The surface this binder covers is largely hydrophobic: a helical stretch rich in leucine, isoleucine and valine, flanked by a proline-containing loop and a short strand. It belongs to an Arcadin 1 domain-containing protein from Thermoprotei, and the binder is a helical minibinder of 82 residues. All structures and changes in binding described here come from computer prediction, not from experiment.

Target sequence: MSKMIEVKFKAILTSKSIIKDPLGENMIKLELMEEKDIPGPVIIHQKKDDTLSREIAPVISQIMKSLPIFSGGKFTVPRLTILLTEDEWDRLPEKPEIGDIIEVVIKSKMIEIKKG

Starting binder: SKLRAVQKGLAQFLDLVIFAVDFNQATPEQGYGVFDRLSTAIRKLVGDKREREGLLRVVRKHLKTYEKVAARVEAEAAAANN

Modelled complex:
């Protein structure tokens, strides 16, 4: 009958910091980032079957090795930022830690955040 | 011809470099370094004029986009330091 429309993603808690609201009260800022694989077409295979690939692929490979974003073949994308009051943070029965994998589920009238 | 395939791969690589700078996962200086190294290497190593110009066109096109991103990132960093 009705379709359940649901958006899910997983992200890693990468940052927890304290900021001030306009009234000077402390807030806890949580930043969730998603790691994504670098697309295959960016990685040019080393082949001897054409001159152009032989000339350019080593240069791209060398540049990729020199940039942190290409370490491990992944990059990060910001997905969710959560701001909690100090009281709301204190009330959490289980506080998330840096490095935790967190699943976010968005439904029609609900956003659910749980351990992934 | 392999030119189109290499152009596509190069474009995707440069898009990721631009993304990295846009999201502070690389510095604007690192990004400029990538464009300079690629331009230099293409001019030095690619002997065929048509292929060389085809690859340089991709680099120049992405550089125009990159310059806008780098300028914004540099401006935001300057504002944060007062």
């Amino acid at each position: 009958m009705s379709k359940m429309i649901e958006v899910k993603f997983k992200a890693i808690l990468t940052s927890k910091s304290i900021i001030k609201d306009p009234l000077g009260e402390n807030m806890i800022k949580l930043e969730l980032m998603e790691e994504k694989d670098i697309p295959g077409p960016v990685i040019i295979h080393q082949k001897k079957d054409d001159t152009l690939s032989r000339e350019i692929a080593p240069v791209i490979s060398q540049i990729m090795k020199s940039l942190p974003i290409f370490s491990g073949g992944k990059f990060t994308v910001p997905r969710l930022t959560i701001l909690l009051t100090e009281d709301e943070w204190d009330r959490l029965p289980e506080k998330p830690e840096i490095g935790d994998i967190i699943e976010v589920v968005i439904k029609s009238k609900m956003i659910e955040i749980k351990k992934g | 011809s392999k030119l189109r395939a290499v152009q596509k791969g190069l474009a995707q690589f440069l898009d990721l470099v631009i993304f990295a700078v846009d999201f502070n996962q690389a510095t604007p200086e690192q990004g400029y370094g990538v464009f300079d190294r690629l331009s230099t290497a293409i001019r030095k190593l690619v002997g065929d004029k048509r292929e060389r110009e085809g690859l340089l066109r991709v680099v120049r096109k992405h550089l125009k986009t990159y310059e806008k991103v780098a300028a914004r990132v540099e401006a935001e960093a300057a504002a944060a330091n007062n």

Mutations always belong to the binder, and the residues they touch belong to the target. Each design is built on, and compared with, the best design so far.

We begin with Phe13→Met, Gln30→Ala and Leu55→Tyr, one in each binder helix. Phe13 sits against Val42, Ile60, Ile63 and Met64, Gln30 against Leu67, and Leu55 against Leu52 and Ile56. Predicted binding is reduced. Met13 keeps only Ile60 and Met64, Ala30 hardly reaches Leu67, and Tyr55 loses Ile56, so thinner hydrophobic packing is a likely cause.

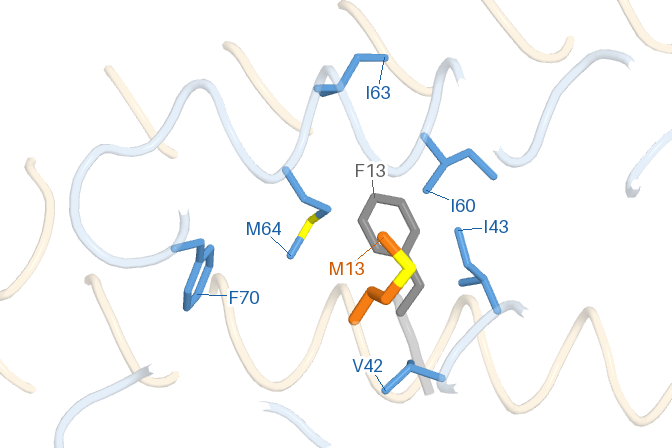
Phe13→Met near target Val42, Ile60, Ile63 and Met64, with the old side chain gray, the new one orange and target residues blue. The close-ups each come from a single predicted structure, whose polar contacts are dashed; the description keeps to bonds found in a majority of the models.

The next design combines Gln12→His, Phe13→Tyr and Val34→Lys. Gln12 grazes Pro41 and Val42, Phe13 occupies the patch around Ile60, and Val34, in the second helix, meets Ile63. The modelled interaction gets much weaker, and the binder cannot be placed reliably. A hydroxyl or a charge may be costly against nonpolar side chains, but the effects cannot be separated.

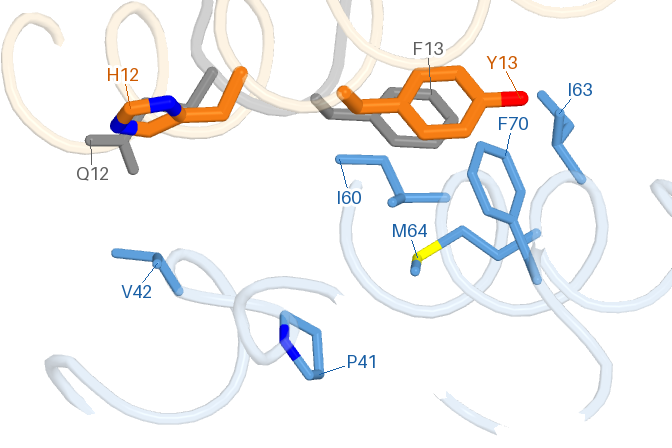
Phe13→Tyr and Gln12→His, with target Pro41, Val42, Ile60 and Met64.

Lys2→Ala shortens a first-helix residue that lies against Asp50. Predicted binding is essentially unchanged, and the starting design stays. Alanine still touches Asp50, suggesting that the positive charge adds little.

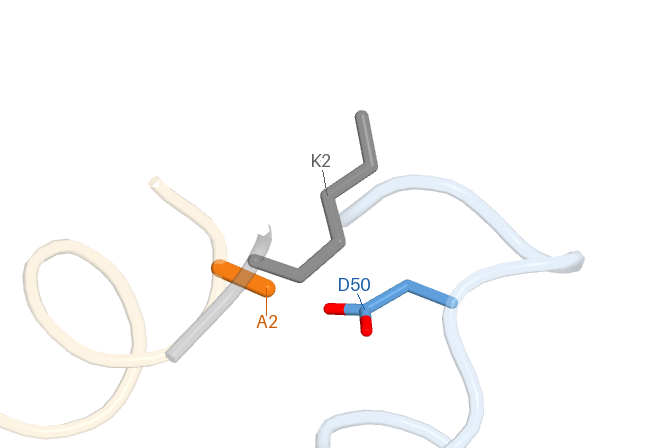
Lys2→Ala beside target Asp50.

Leu38→Ile moves the branch point of a second-helix side chain that contacts Ile63. Predicted affinity is about the same. The isoleucine reaches Val59 as well, but the two isomers appear to serve equally, and the mutation is set aside.

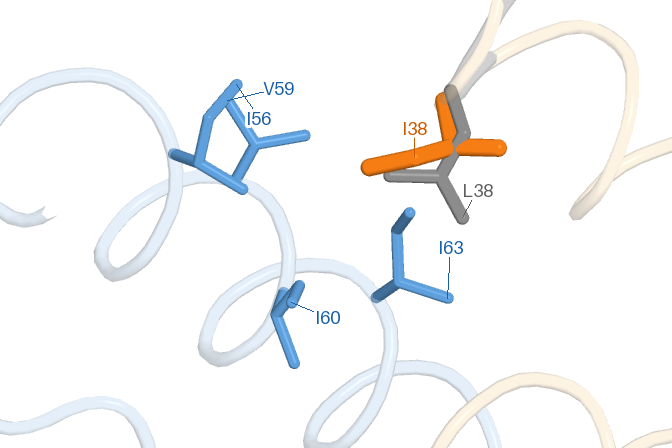
Leu38→Ile, with target Ile56, Val59, Ile60 and Ile63.

Now Lys2→Ala, beside Asp50, is paired with Leu16→Ile, where the first-helix leucine touches Pro39, Val42, Phe70 and Phe75. The modelled interaction gets stronger, and both mutations are carried forward. Ile16 keeps all those partners except Val42, while binder Lys8 gains Pro41 and binder Phe19 trades Phe75 for Pro78. Since Lys2→Ala alone is neutral, the isoleucine probably drives the gain, perhaps by reseating the helix.

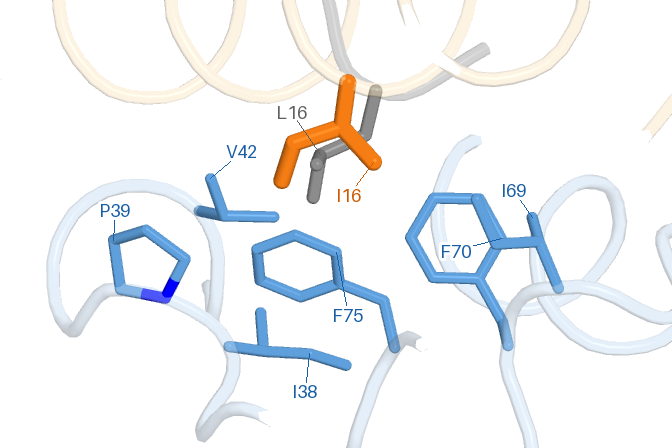
Leu16→Ile among target Pro39, Val42, Phe70 and Phe75.

Phe13→His and Phe23→Trp exchange two aromatic rings on the first helix. Phe13 now contacts Val42, Ile60, Ile63, Met64 and Phe70, and Phe23 rests on Pro78. Predicted affinity is far lower, with no dependable arrangement of the complex. Polar histidine may suit the hydrophobic patch poorly, though the bulk of tryptophan could also matter.

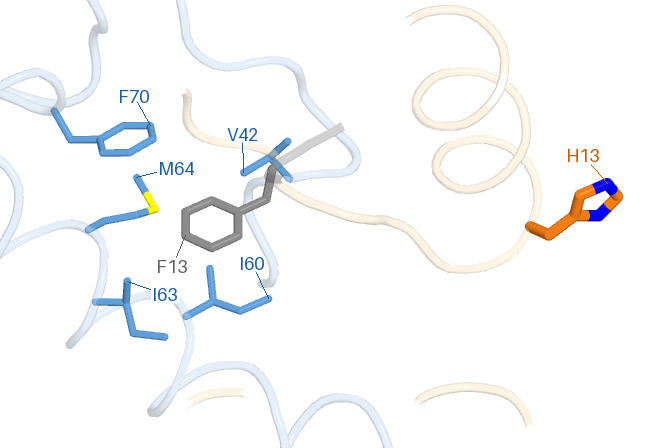
Phe13→His laid onto the earlier design's pose, with target Val42, Ile60, Met64 and Phe70.

Gly9→Phe adds a ring where the first helix only brushes Pro41 and Val42. Predicted binding holds level, so the mutation is not kept. The ring reaches Pro39, Gly40, Ile44 and Ile60, but binder Lys8 and Gln12 lose Pro41 and binder Phe13 loses Val42. Gains and losses may cancel.

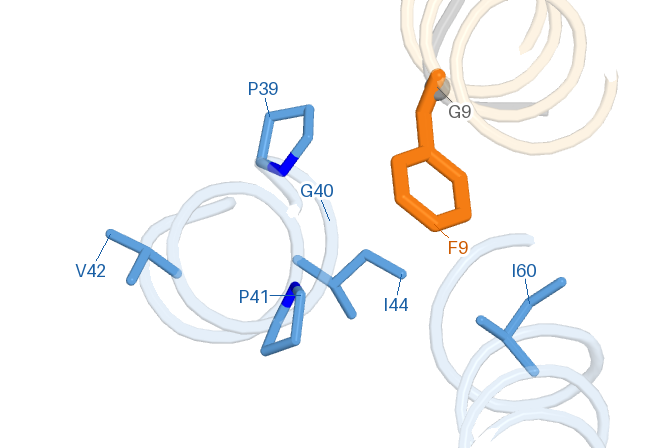
Gly9→Phe, with target Pro39, Gly40, Ile44 and Ile60.

Phe13→Gln puts an amide in place of the ring lying between Val42 and the target's helical stretch. This is predicted to diminish binding sharply, and no trustworthy placement emerges. In this setting, the interface seems to depend on a large hydrophobic group at binder position 13.

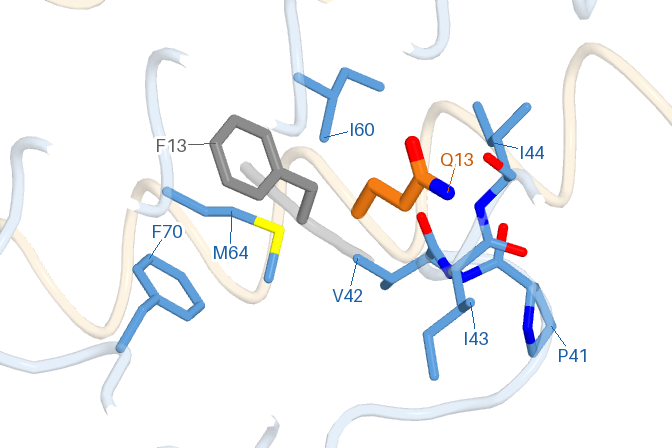
Phe13→Gln laid onto the earlier design's pose, with target Val42, Ile60, Met64 and Phe70.

Consider Gly9→Phe, Val17→Leu and Leu38→Ile together. Gly9 skims Pro41 and Val42, Val17 in the same helix skims Leu67 and Phe70, and Leu38 contacts Ile63. Predicted binding is improved, and all three enter the best design so far. Phe9 spans from Pro39, Gly40 and Pro41 in the target's loop to Ala57, Ile60 and Ser61 in its helix. Leu17 reaches Met64, and binder Ile38 keeps Ile63. The mutations at 9 and 38 are each neutral in earlier designs, so the gain may come from the longer Leu17 or from the combination.

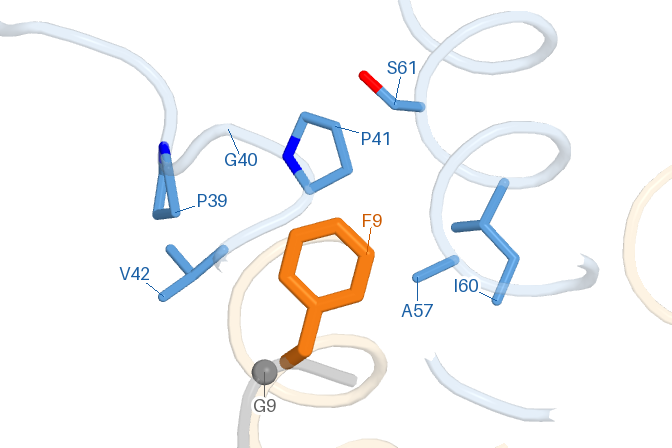
Gly9→Phe, with target Pro39, Gly40, Pro41, Ala57, Ile60 and Ser61.

Another design makes Ala2→Tyr, Phe19→Leu and Val34→Ile. Ala2 lies just within reach of Asp50 and Leu52, Phe19 covers Val77 and Pro78 on the strand, and Val34 now meets Leu67. The modelled interaction gets far weaker. Tyr2 touches Ile44, Asp50 and Leu52 and hydrogen-bonds to Ser53, Ile34 adds Ile63, and Leu19 shifts to Lys36 and Phe75. Losing the ring on the strand may outweigh these additions, although no design tests that alone.

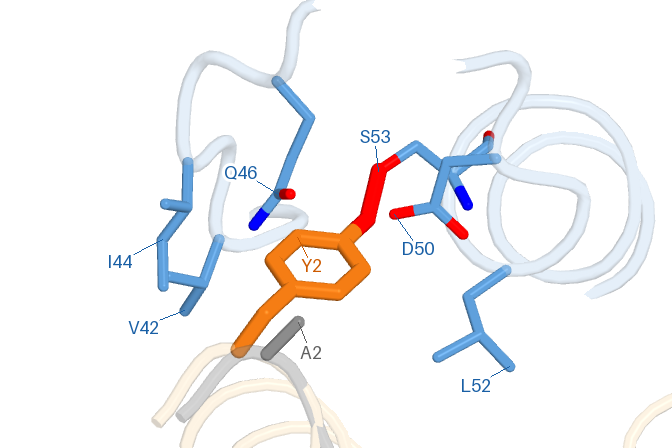
Ala2→Tyr, with the old binder laid onto the new pose, near target Ile44, Asp50, Leu52 and Ser53.

Next come Ser1→His, Ala5→Val and Ile16→Met. The terminal Ser1 grazes His45, Ala5 touches Ile44, and Ile16 sits among target Ile38, Pro39, Phe70 and Phe75. Predicted affinity is lower. His1 finds no stable partner, Val5 keeps Ile44, and Met16 loses Phe75. Flexible methionine may fill this site less well than a branched side chain.

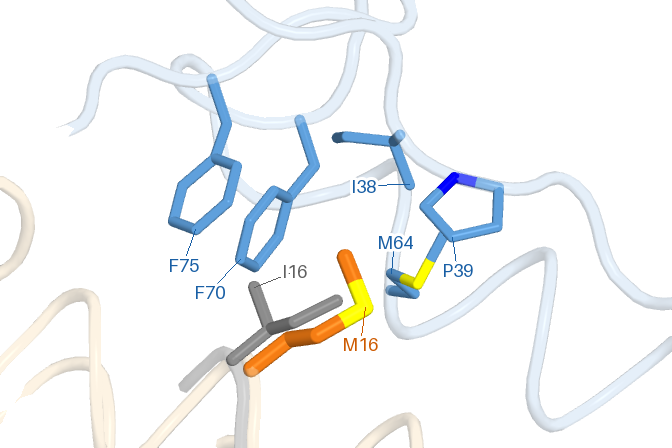
Ile16→Met among target Ile38, Pro39, Phe70 and Phe75.

Ala2→Leu and Leu55→Ala alter two peripheral residues, the first faintly touching Asp50 and Leu52, the second Leu52 and Ile56. The pair is predicted to diminish binding. Leu2 only brushes Asp50 and Ala55 contacts Leu52, while binder Leu3 loses Leu52 and binder Phe9 trades Ala57 for Ile44. These mixed shifts offer no clear explanation.

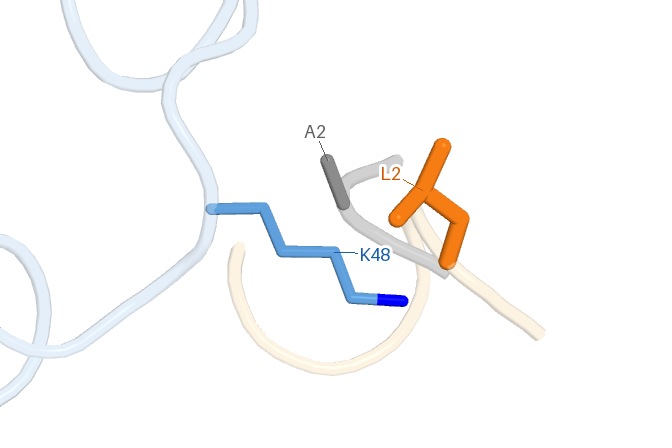
Ala2→Leu, with the old binder laid onto the new pose, near target Lys48.

Take Val6→Trp, Gln12→Ile and Gln25→Leu. Val6 touches Leu52, Gln12 touches Pro39, and Gln25, in the loop after the first helix, hydrogen-bonds to the backbone and side chain of Thr76. Predicted binding is reduced. Trp6 spreads over Ile44, Leu52, Ile56, Ala57 and Ile60 and hydrogen-bonds to Ser53, and Ile12 keeps Pro39. Leucine's side chain cannot make the bonds to Thr76, a plausible cost, though tryptophan may also crowd its neighbours.

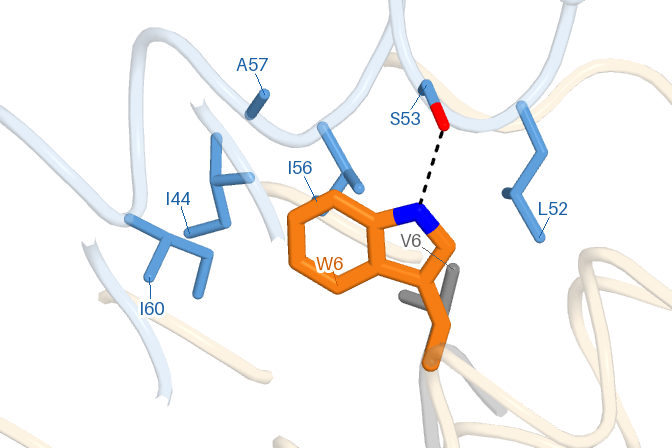
Val6→Trp, with target Ile44, Leu52, Ser53, Ile56 and Ile60.

Phe13→Gln is now made with binder Phe9, Leu17 and Ile38 present. Here Phe13 contacts target Ile38, Pro39, Ile60, Ser61 and Met64. Predicted affinity is higher, and the mutation is kept. Gln13 still lies against Ile60 and Met64 and adds a hydrogen bond to the backbone of Pro39. Why the reversal? Phe9 and Leu17 probably now supply the hydrophobic cover, freeing position 13 to satisfy a polar backbone group. A mutation's effect depends on its neighbours.

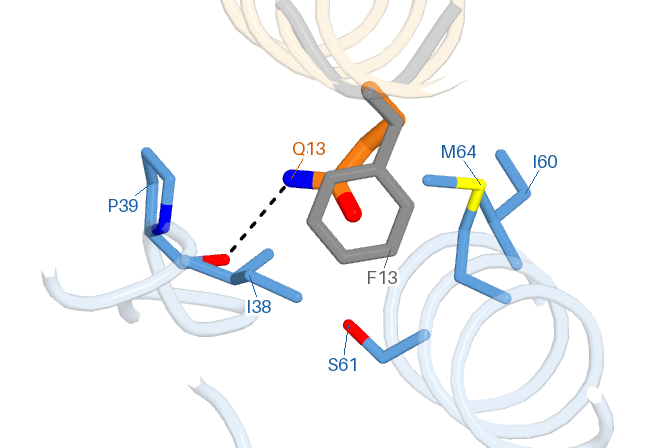
Phe13→Gln, with target Ile38, Pro39, Ile60, Ser61 and Met64.

Phe9→Met and Phe23→Tyr follow. Phe9 touches Gly40, Pro41, Ile44, Ala57 and Ile60, and Phe23 rests on Pro78. The modelled interaction gets weaker. Tyr23 keeps Pro78, whereas Met9 holds Ala57 and Ile60 but exchanges its loop partners for Val42. A flat ring may bridge loop and helix better, though the added hydroxyl at 23 could contribute to the loss.

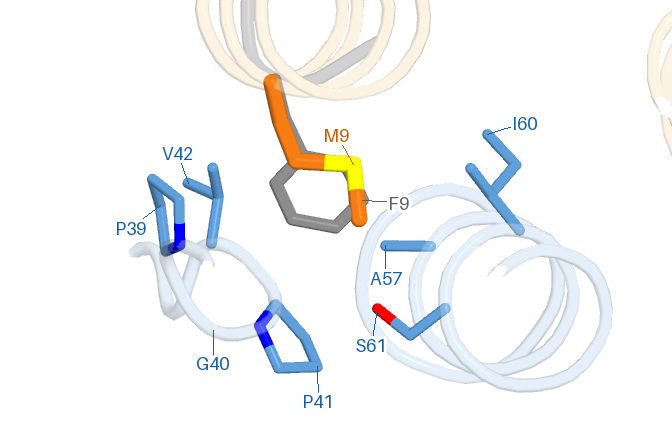
Phe9→Met, with target Gly40, Pro41, Val42, Ala57 and Ile60.

Arg37→Glu and Ile38→Pro change adjacent residues in the second helix. Arg37 leans on Ile63 and hydrogen-bonds to Ser66, and binder Ile38 meets Ile60 and Ile63. Predicted binding is greatly reduced, leaving the binder's position uncertain. Proline probably disrupts the helix, and the shorter, oppositely charged glutamate may not replace arginine at Ser66.

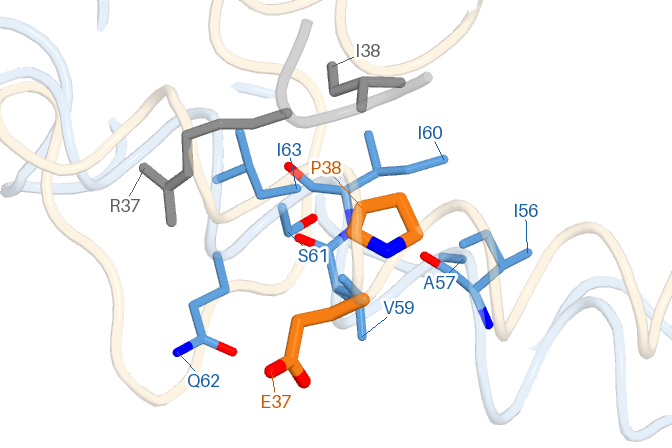
Ile38→Pro and Arg37→Glu laid onto the earlier design's pose, with target Val59, Ile60 and Ile63.

Ala5→Val is combined with Gln13→Phe. Ala5 now only grazes Ile44, while Gln13 bonds to Pro39 and touches Ile60 and Met64. Predicted affinity is lower. Val5 contacts Val42 and Ile44, and Phe13 regains its former partners but cannot make the hydrogen bond. This agrees with the preference for glutamine in this setting, although valine may play a part.

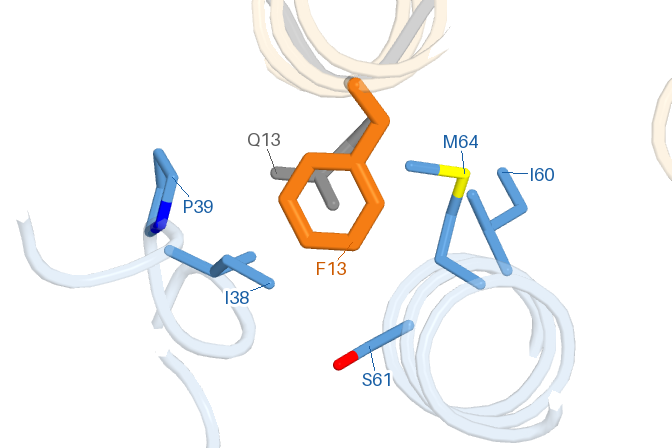
Gln13→Phe, with target Ile38, Pro39, Ile60, Ser61 and Met64.

The best design overall carries Lys2→Ala, Gly9→Phe, Phe13→Gln, Leu16→Ile, Val17→Leu and Leu38→Ile. Its predicted binding is far stronger than that of the starting design, and its interface is modelled with confidence.

Final binder: SALRAVQKFLAQQLDILIFAVDFNQATPEQGYGVFDRISTAIRKLVGDKREREGLLRVVRKHLKTYEKVAARVEAEAAAANN

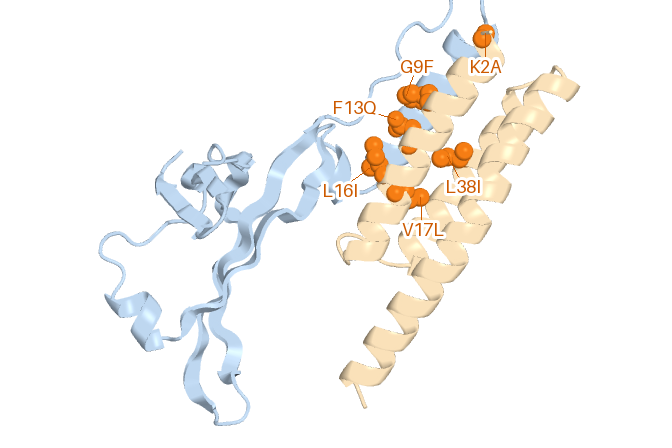
The whole final complex, with the target pale blue, the binder pale orange and side chains that differ from the start as orange spheres.

For this target, the predictions favor a first helix that covers both the loop around Pro39 and the helical patch around Ile60 and Met64. On the binder, that means phenylalanine at 9, isoleucine at 16 and leucine at 17. Position 13 does best as a hydrogen-bonding glutamine once that packing is present, and as phenylalanine before then. The favored design also keeps binder Phe19, Phe23 and Gln25 against the target's strand, binder Arg37 and a branched hydrophobic residue at 38 against Ile63, and binder Leu3 and Val6 against Leu52.

The predictions argue against a polar residue at 13 without hydrophobic support. Less directly, because the mutations come in groups, they discourage methionine at 9 or 16, removing the ring at 19 or the amide at 25, and placing lysine at 34, glutamate at 37 or proline at 38. No design that enlarges Ala2, Ala5 or Val6 of the binder improves predicted binding, even where it adds contacts.